# Editing an antibody Fv against an ImmA/IrrE family metallo-endopeptidase

Target, an ImmA/IrrE family metallo-endopeptidase from Carnobacterium maltaromaticum: MTTNRSNIIKNTINNNFKKFGTYDPFLLAKNLKVRIEYCQFNGNPLGKAFCHDVFPTIMLDYSIKNDPQEFFICAHELCHILNHSHAKSLYKLNQFAKANMEIEANYFASELVIEDFKQSYNKYPDNFEEIQKNYGVPNNLIENFF

Starting Fv: VH: QVQLQESGPGLVKPSETLSLTCTVSGGNLDHGRFSWGWIRQPPGKGLEWIGSINGRGNTYYNPSLKSRVTISVDTSKNQFSLKMNSMTAADTAVYYCARAAYVRSPSLGGGTSISIEYWGQGTLVTVSS VL: QSALTQPPSVSGAPGQRVAISCTGSSAYSLAGYAVHWYQQLPRTAPKLLIYGNNKRPSGVPDRFSGSQSGTSASLVITGLQPEDEADYFCQSYDSSTRAFVFGTGTKVTVL

Predicted starting complex, target first:
Amino acid sequence: MTTNRSNIIKNTINNNFKKFGTYDPFLLAKNLKVRIEYCQFNGNPLGKAFCHDVFPTIMLDYSIKNDPQEFFICAHELCHILNHSHAKSLYKLNQFAKANMEIEANYFASELVIEDFKQSYNKYPDNFEEIQKNYGVPNNLIENFF
Amino acid sequence: QVQLQESGPGLVKPSETLSLTCTVSGGNLDHGRFSWGWIRQPPGKGLEWIGSINGRGNTYYNPSLKSRVTISVDTSKNQFSLKMNSMTAADTAVYYCARAAYVRSPSLGGGTSISIEYWGQGTLVTVSS
Amino acid sequence: QSALTQPPSVSGAPGQRVAISCTGSSAYSLAGYAVHWYQQLPRTAPKLLIYGNNKRPSGVPDRFSGSQSGTSASLVITGLQPEDEADYFCQSYDSSTRAFVFGTGTKVTVL
Repeated sequence: MTTNRSNIIKNTINNNFKKFGTYDPFLLAKNLKVRIEYCQFNGNPLGKAFCHDVFPTIMLDYSIKNDPQEFFICAHELCHILNHSHAKSLYKLNQFAKANMEIEANYFASELVIEDFKQSYNKYPDNFEEIQKNYGVPNNLIENFF
Repeated sequence: QVQLQESGPGLVKPSETLSLTCTVSGGNLDHGRFSWGWIRQPPGKGLEWIGSINGRGNTYYNPSLKSRVTISVDTSKNQFSLKMNSMTAADTAVYYCARAAYVRSPSLGGGTSISIEYWGQGTLVTVSS
Repeated sequence: QSALTQPPSVSGAPGQRVAISCTGSSAYSLAGYAVHWYQQLPRTAPKLLIYGNNKRPSGVPDRFSGSQSGTSASLVITGLQPEDEADYFCQSYDSSTRAFVFGTGTKVTVL
């Protein structure tokens, strides 16, 4: 939410695009050596990041497999791998730090899917509904796009 | 822009295997948001989805055809292919390759269908002795 | 095999409005799934006209519009033009057969 944090997030996205030529969170994860696994979480959570020092892993719920929402959720968890690798320690100490990391992960995912749409269709999305149809973005994140 | 071009034989004998290739330009086959698929249309009739393969290699086939169909990708040539075994006269049709995307209904609890965004020009395959 | 039901044909004079219905054959089709529409001009490949119930891709004129409610969807063409004479197909998912399905098709004739 802060200007400094939003700039860090945007720079992360831009630097990865310069390196790998993609905004697809699954291709980014592959290039960054982040494993992606599907798990039976029964819809809660839809995704989880494991920031292990040897095998960083994104876990996605089976309910979103082959559904547009998996791209948004994968991008959200990728932000935790890239920017919140010490989340366990912060979790233990501060509830506000946890909430801020979730806000940042949603912001990262929102920016990434906007750029992926632009790359795929050579235009920005017309409205929030178009992003929801293509990426399954939750209703409560409309302010990240407009 | 993404362009798709079918290639393969126009004539197949009964019981033989159809083999078609689709060459893609202006896009990458490995982007996980997209599926690459095959649709057919018998002359003067409607459209039938055959199946698809996404950028991560997962296949999804029409259940009525699944036992006879294989779809595969060659990323080095930016191509994907259809094999269909045991061809009969009923399989005579125009075959289209396509790029598709999954689209979620915005309704609460809504499900997913596919949108076929780009179509090849189609190739007529006739099954005849 | 399961199909979405469309009228076989509709017609209108230039400048008029036509509507094409697309109806699921069971409670498991269309309800809760996005509907897409394709235009097929004579002897050409189909072209995506409407996706996600009501969204026009770039290059599709705004005289084409779509909607979906329950097990039914509709494509509306306003200001009908001679070049709109074509076959139109709806398409969605049928959860009972677990297949992506097309409508039976509608021929639009411009009088």

Antibody residues are marked HC (heavy chain) or LC (light chain), and unmarked residues are the target's. Numbering runs sequentially along each chain rather than following an antibody scheme. Every structure and outcome here was computed, and nothing was measured in a lab.

The site was mostly helical. HC CDR-H1 reached from Asp24 and Leu27 across Phe71 to Asp116, Ser120 and Tyr121, while CDR-H2 met Phe26, Tyr38 and Glu70. CDR-H3 lay along Asp67, Pro68 and Gln69, and it shared Lys133 with the LC.

## Round 1: HC G32N, HC F34Q and HC N58E

In the starting design, HC Gly32 hydrogen-bonded to Asp24 through its backbone, HC Phe34 rested against Ser120 and Tyr121, and HC Asn58 only grazed Asn66. With all three changed, the design came out far behind in the prediction, so the start remained the current lead.

The variant could not be placed reliably on the target, leaving no new contacts to interpret. This round alone could not assign blame to any one edit.

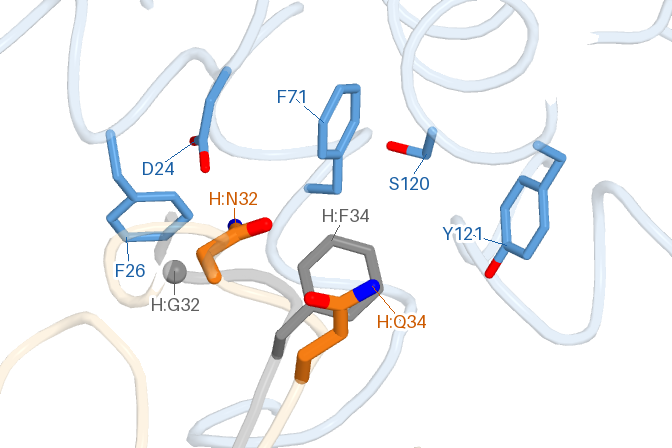
HC G32N and HC F34Q near Asp24, Phe26, Ser120 and Tyr121, with old side chains gray, new ones orange and target residues blue. Throughout, dashed lines are the polar contacts of just the one model drawn; a bond that most other predictions lack is treated as absent in the text.

## Round 2: HC Y102K

HC Tyr102, in CDR-H3, had leaned on Pro68. Lysine in its place came out ahead in the prediction and became the current lead.

The lysine only brushed Asn66, Pro68, Glu70 and Lys133. Elsewhere, HC Arg33 traded its hydrogen bond to Tyr121 for one to Ser120, HC Arg99 bonded to the Ser120 backbone, and HC Arg104 reached Gly136. A positive charge plausibly suited the acidic surroundings of Asp67 and Glu70, though the gain may also have come from the neighbors resettling.

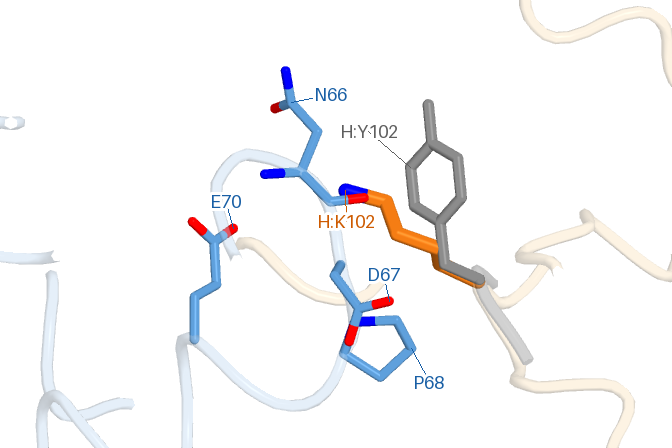
HC Y102K beside Asn66, Asp67, Pro68 and Glu70.

## Round 3: HC R33A

HC Arg33 sat against Phe71 and Tyr135, formed a salt bridge with Asp116, and hydrogen-bonded to Ser120, Asn134 and Tyr135. Cutting it back to alanine put the design far behind the current lead in the prediction, and the edit was dropped.

Alanine held no lasting contact, and a new backbone hydrogen bond from HC Lys102 to Asn134 did not make up the loss. The arginine appeared to be an anchor, with a long stem for the aromatic rings and a charged tip for the polar groups.

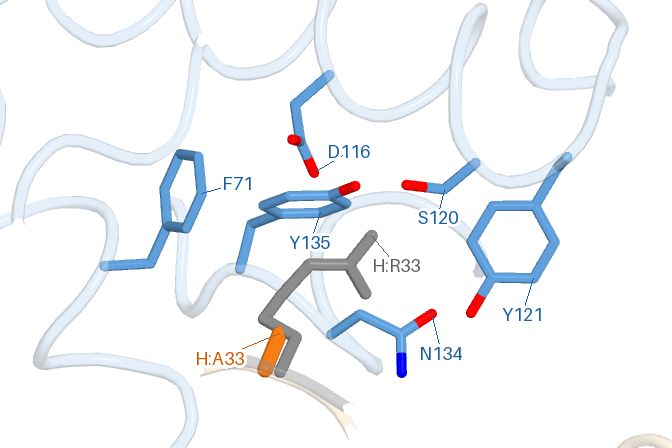
HC R33A among Phe71, Asp116, Ser120, Asn134 and Tyr135.

## Round 4: LC Y51W

LC Tyr51, a framework residue, lay against Lys133 in the current lead. The tryptophan version came out ahead in the prediction and was carried forward.

LC Trp51 touched the same lysine, so no new partner explained the gain. The larger indole ring may have covered the lysine's aliphatic stem better or offered a better face for its charge.

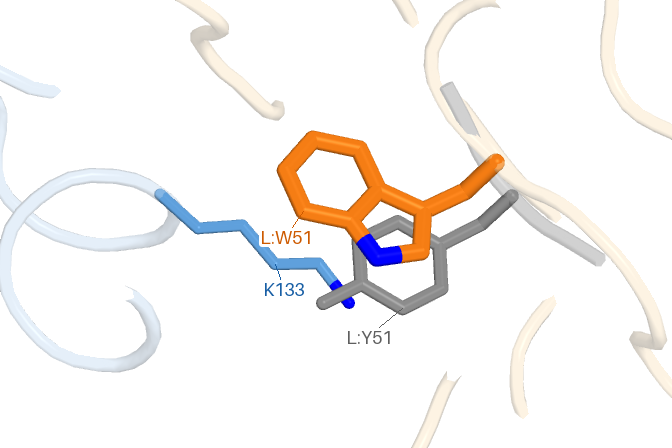
LC Y51W next to Lys133.

## Round 5: HC R104Y

HC Arg104 made a salt bridge with Asp67, touched Pro68, hydrogen-bonded to Gln69, and paired backbone to backbone with Lys133. Tyrosine came out about level in the prediction, so arginine stayed.

HC Tyr104 kept the backbone bond and spread over Pro68, Gln69, Gln132 and Gly136. The Asp67 salt bridge disappeared, as did one that HC Lys102 had by now formed with Glu70. Added packing, here and at other positions, seemed to offset the lost polar contacts.

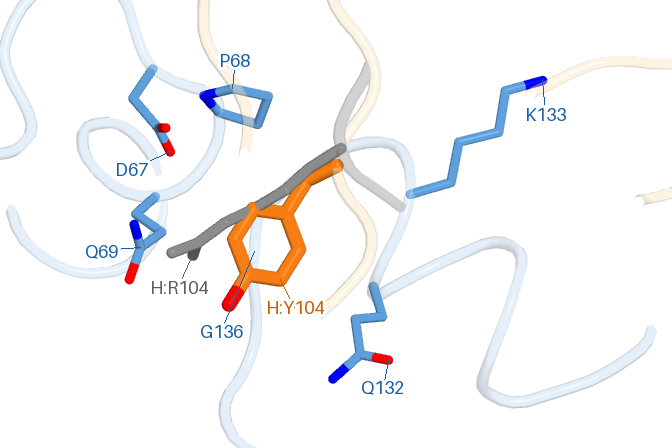
HC R104Y with Asp67, Pro68, Gln69, Gln132, Lys133 and Gly136.

## Round 6: HC H31N

HC His31 touched Asp24, Phe71 and Asp116, and hydrogen-bonded to the last of these. The prediction placed asparagine roughly even with the current lead, and it was not adopted.

HC Asn31 preserved the bond to Asp116 but gave up the ring's packing. This suggested that the polar contact might matter more than the ring, although no variant removed that bond to check.

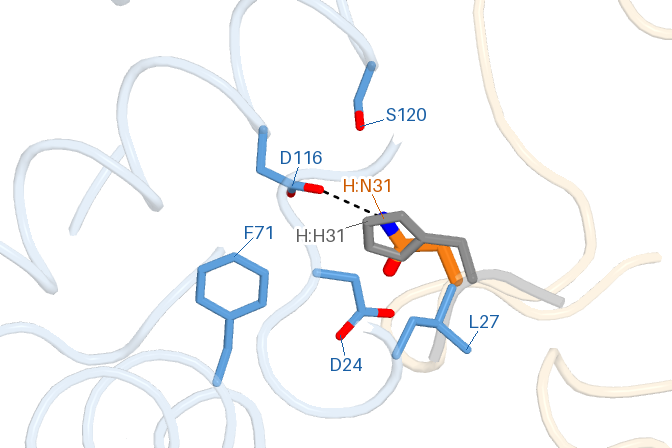
HC H31N near Asp24, Phe71 and Asp116.

## Round 7: HC V103I, HC R104Y and LC W51Y

HC Val103 and LC Trp51 both rested on Lys133, while HC Arg104 linked that lysine's backbone to the stretch from Asp67 to Gln69. Together the edits came out behind in the prediction and were discarded.

All three new residues touched Lys133, and HC Tyr104 again kept the backbone bond without the salt bridge. Undoing the gain from round 4 was a likely cause, since HC R104Y alone had been neutral, but this combination did not separate the effects.

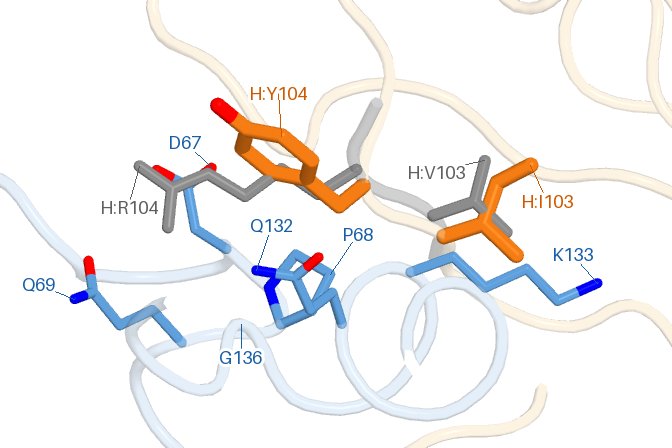
HC R104Y and HC V103I near Asp67, Pro68, Gln69 and Lys133.

## Round 8: HC F34S

HC Phe34 pressed against Ser120 in the current lead. With serine there, the design fell far behind in the prediction, and phenylalanine was retained.

No trustworthy bound arrangement emerged. The modest contact with Ser120 hardly explained so large a loss, so the ring may also have supported the shape of CDR-H1. The result made HC F34Q a suspect in round 1.

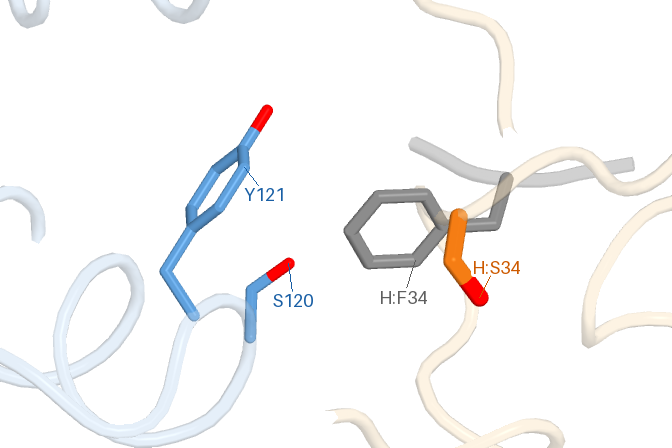
HC F34S beside Ser120 and Tyr121.

## Round 9: HC G32E

HC Gly32 reached the target only through its backbone hydrogen bond to Asp24. Glutamate came out far behind in the prediction and was rejected.

The backbone bond survived and the side chain met Phe26, but its carboxylate ended up close to Glu70. Repulsion between the two acids was the likely problem. HC Arg33 also lost its hydrogen bond to Asn134.

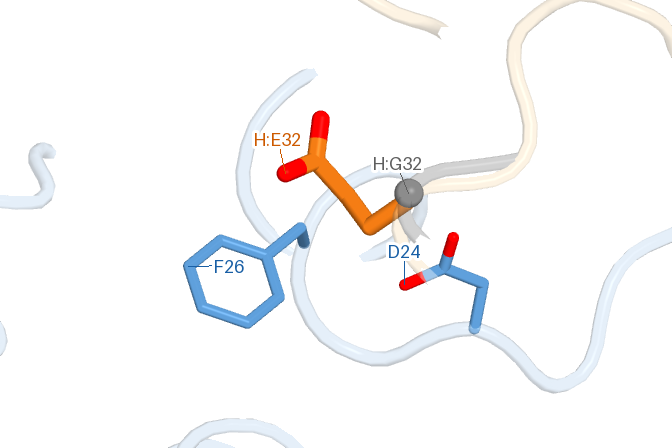
HC G32E with Asp24 and Phe26.

## Round 10: HC G32N

The same glycine, backbone-bonded to Asp24, was changed to asparagine. This came out neither ahead nor behind in the prediction, leaving the current lead in place.

HC Asn32 kept the backbone bond, touched Phe26 and hydrogen-bonded to Glu70. The bond from HC Arg33 to Asn134 vanished here too, so that loss was a poor explanation for round 9, and charge looked more likely. The neutral result also strengthened the case against HC F34Q in round 1.

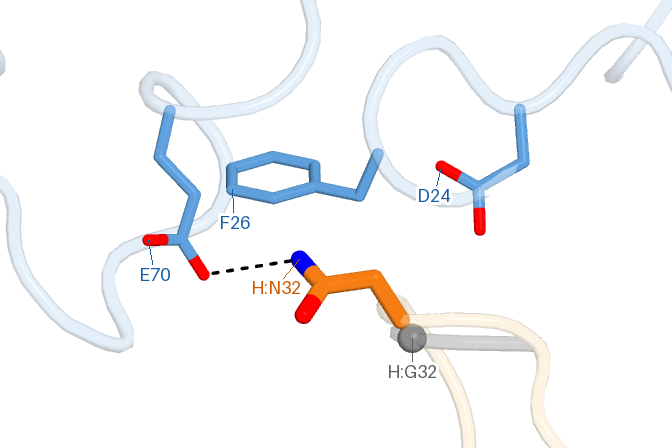
HC G32N near Asp24, Phe26 and Glu70.

## Round 11: HC S105V

HC Ser105, in CDR-H3, had no consistent contact with the target. Valine came out ahead in the prediction, and the variant took over as the current lead.

HC Val105 had no consistent contact either, so the interface did not explain the result. A beta-branched residue restricts backbone motion and might have steadied the loop beside HC Arg104.

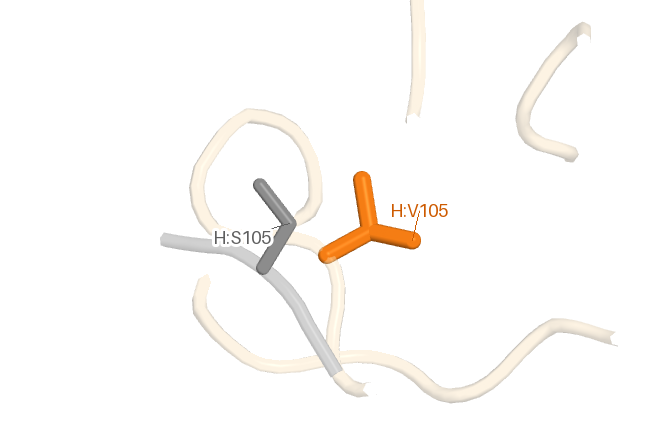
HC S105V, with no target residue close enough to be drawn.

## Round 12: HC G32V

Valine replaced HC Gly32, whose contact was still the backbone bond to Asp24. The prediction showed about a tie with the current lead, so glycine stayed.

HC Val32 kept that bond and nestled against Asp24 and Phe26, while HC Arg56 gained hydrogen bonds to Tyr38 and Asn66. A small hydrophobic side chain evidently fitted, but the extra contacts brought no clear advantage.

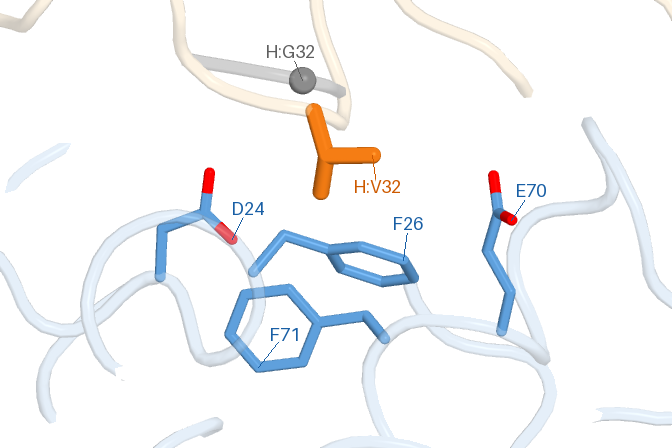
HC G32V among Asp24, Phe26, Glu70 and Phe71.

## Round 13: HC D30Y, HC G32S and HC R99Y

HC Asp30 lay against Leu27, HC Gly32 bonded to Asp24, and HC Arg99 hydrogen-bonded to the Ser120 backbone. This set landed behind the current lead in the prediction and was not kept.

HC Ser32 added a hydrogen bond to Asp24 and touched Phe26, but both tyrosines only skimmed the target. The bond to the Ser120 backbone was lost, along with one from HC Glu117 to Tyr121. Loosening that patch may have caused the decline, though none of these edits was tested alone.

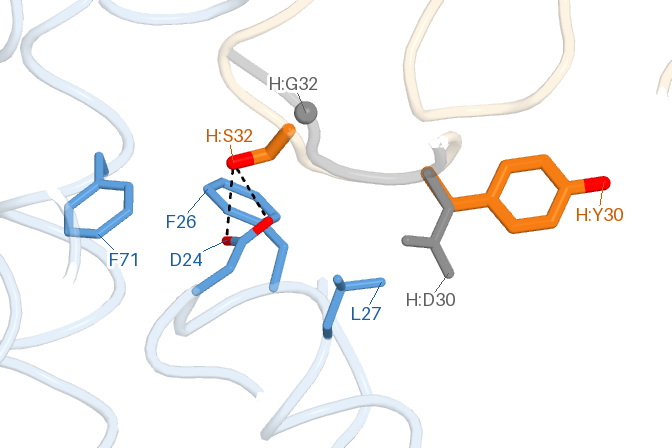
HC G32S and HC D30Y near Asp24, Phe26, Leu27 and Phe71.

## Round 14: HC D30M

HC Asp30, resting on Leu27, was replaced with methionine. The variant came out about level in the prediction, and the current lead was unchanged.

HC Met30 rested on the same leucine, while HC Asn28 lost a hydrogen bond to the Gly21 backbone. A more hydrophobic partner for Leu27 apparently offered little net benefit.

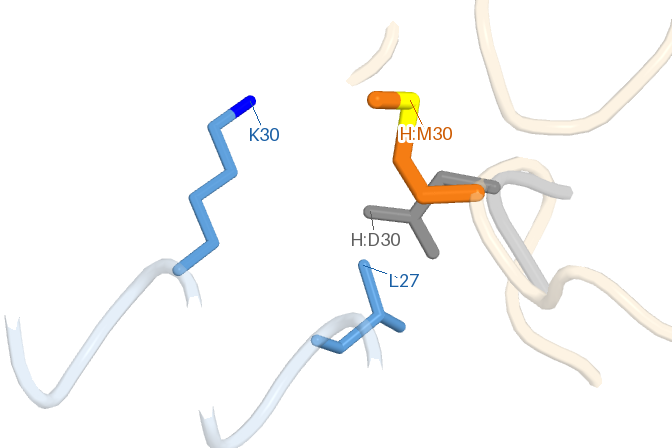
HC D30M beside Leu27 and Lys30.

## Round 15: HC D30E, HC G32V and HC V103I

Before these edits, HC Asp30 touched Leu27, HC Gly32 bonded to Asp24, and HC Val103 leaned on Lys133. The combination came out ahead in the prediction and became the current lead.

HC Glu30, one methylene longer than aspartate, formed a salt bridge with the target's Lys30. HC Val32 again met Asp24 and Phe26, HC Arg56 again gained bonds to Tyr38 and Asn66, and HC Ile103 stayed on Lys133. Because HC G32V alone had been neutral, the salt bridge was an appealing explanation, but the isoleucine or a joint effect could also have been responsible.

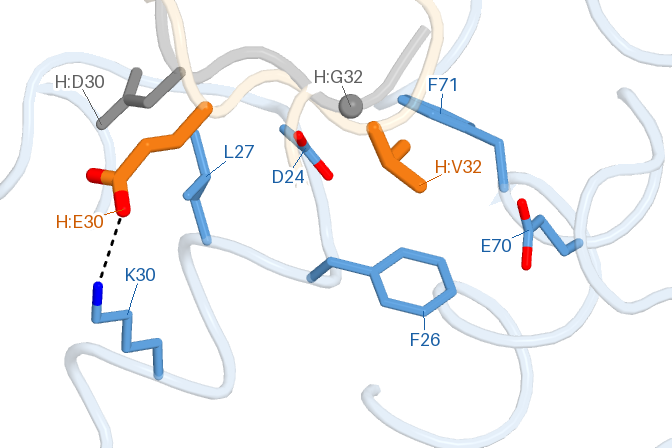
HC G32V and HC D30E with Asp24, Phe26, Leu27 and Lys30.

## The best design

The round 15 design was the best overall and came out far ahead of the start in the prediction, with a confidently modelled interface. It carried HC D30E, HC G32V, HC Y102K, HC V103I, HC S105V and LC Y51W.

Final Fv: VH: QVQLQESGPGLVKPSETLSLTCTVSGGNLEHVRFSWGWIRQPPGKGLEWIGSINGRGNTYYNPSLKSRVTISVDTSKNQFSLKMNSMTAADTAVYYCARAAKIRVPSLGGGTSISIEYWGQGTLVTVSS VL: QSALTQPPSVSGAPGQRVAISCTGSSAYSLAGYAVHWYQQLPRTAPKLLIWGNNKRPSGVPDRFSGSQSGTSASLVITGLQPEDEADYFCQSYDSSTRAFVFGTGTKVTVL

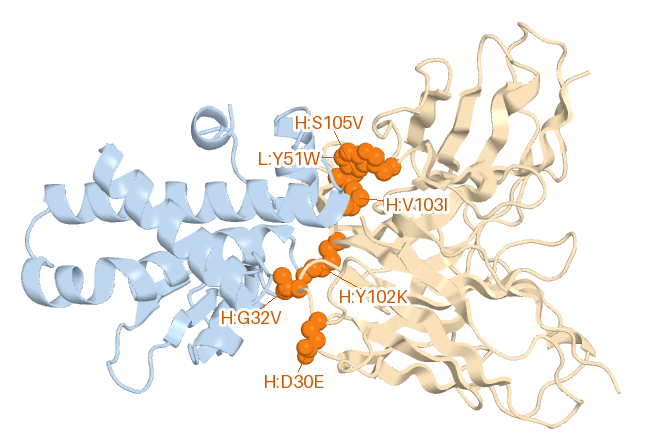
The whole final complex, with the target pale blue, the binder pale orange and side chains that differ from the start as orange spheres.

## What this target wants from a binder

The predictions favored a CDR-H1 built on HC Arg33, facing Asp116, Phe71 and Tyr135, and on the aromatic HC Phe34 beside Ser120. They also favored lysine at HC 102 near Glu70, a large aromatic ring at LC 51 against Lys133, and valine at HC 105, possibly for loop shape. Glutamate at HC 30, valine at HC 32 and isoleucine at HC 103 were favored as a set.

Other positions were more forgiving. HC 31 accepted histidine or asparagine, both bonding to Asp116, and HC 104 accepted arginine or tyrosine, both keeping the backbone bond to Lys133.

The clearest things to avoid, according to the predictions, were truncating HC Arg33, replacing HC Phe34 with a small polar residue, and putting an acid at HC 32 near Glu70.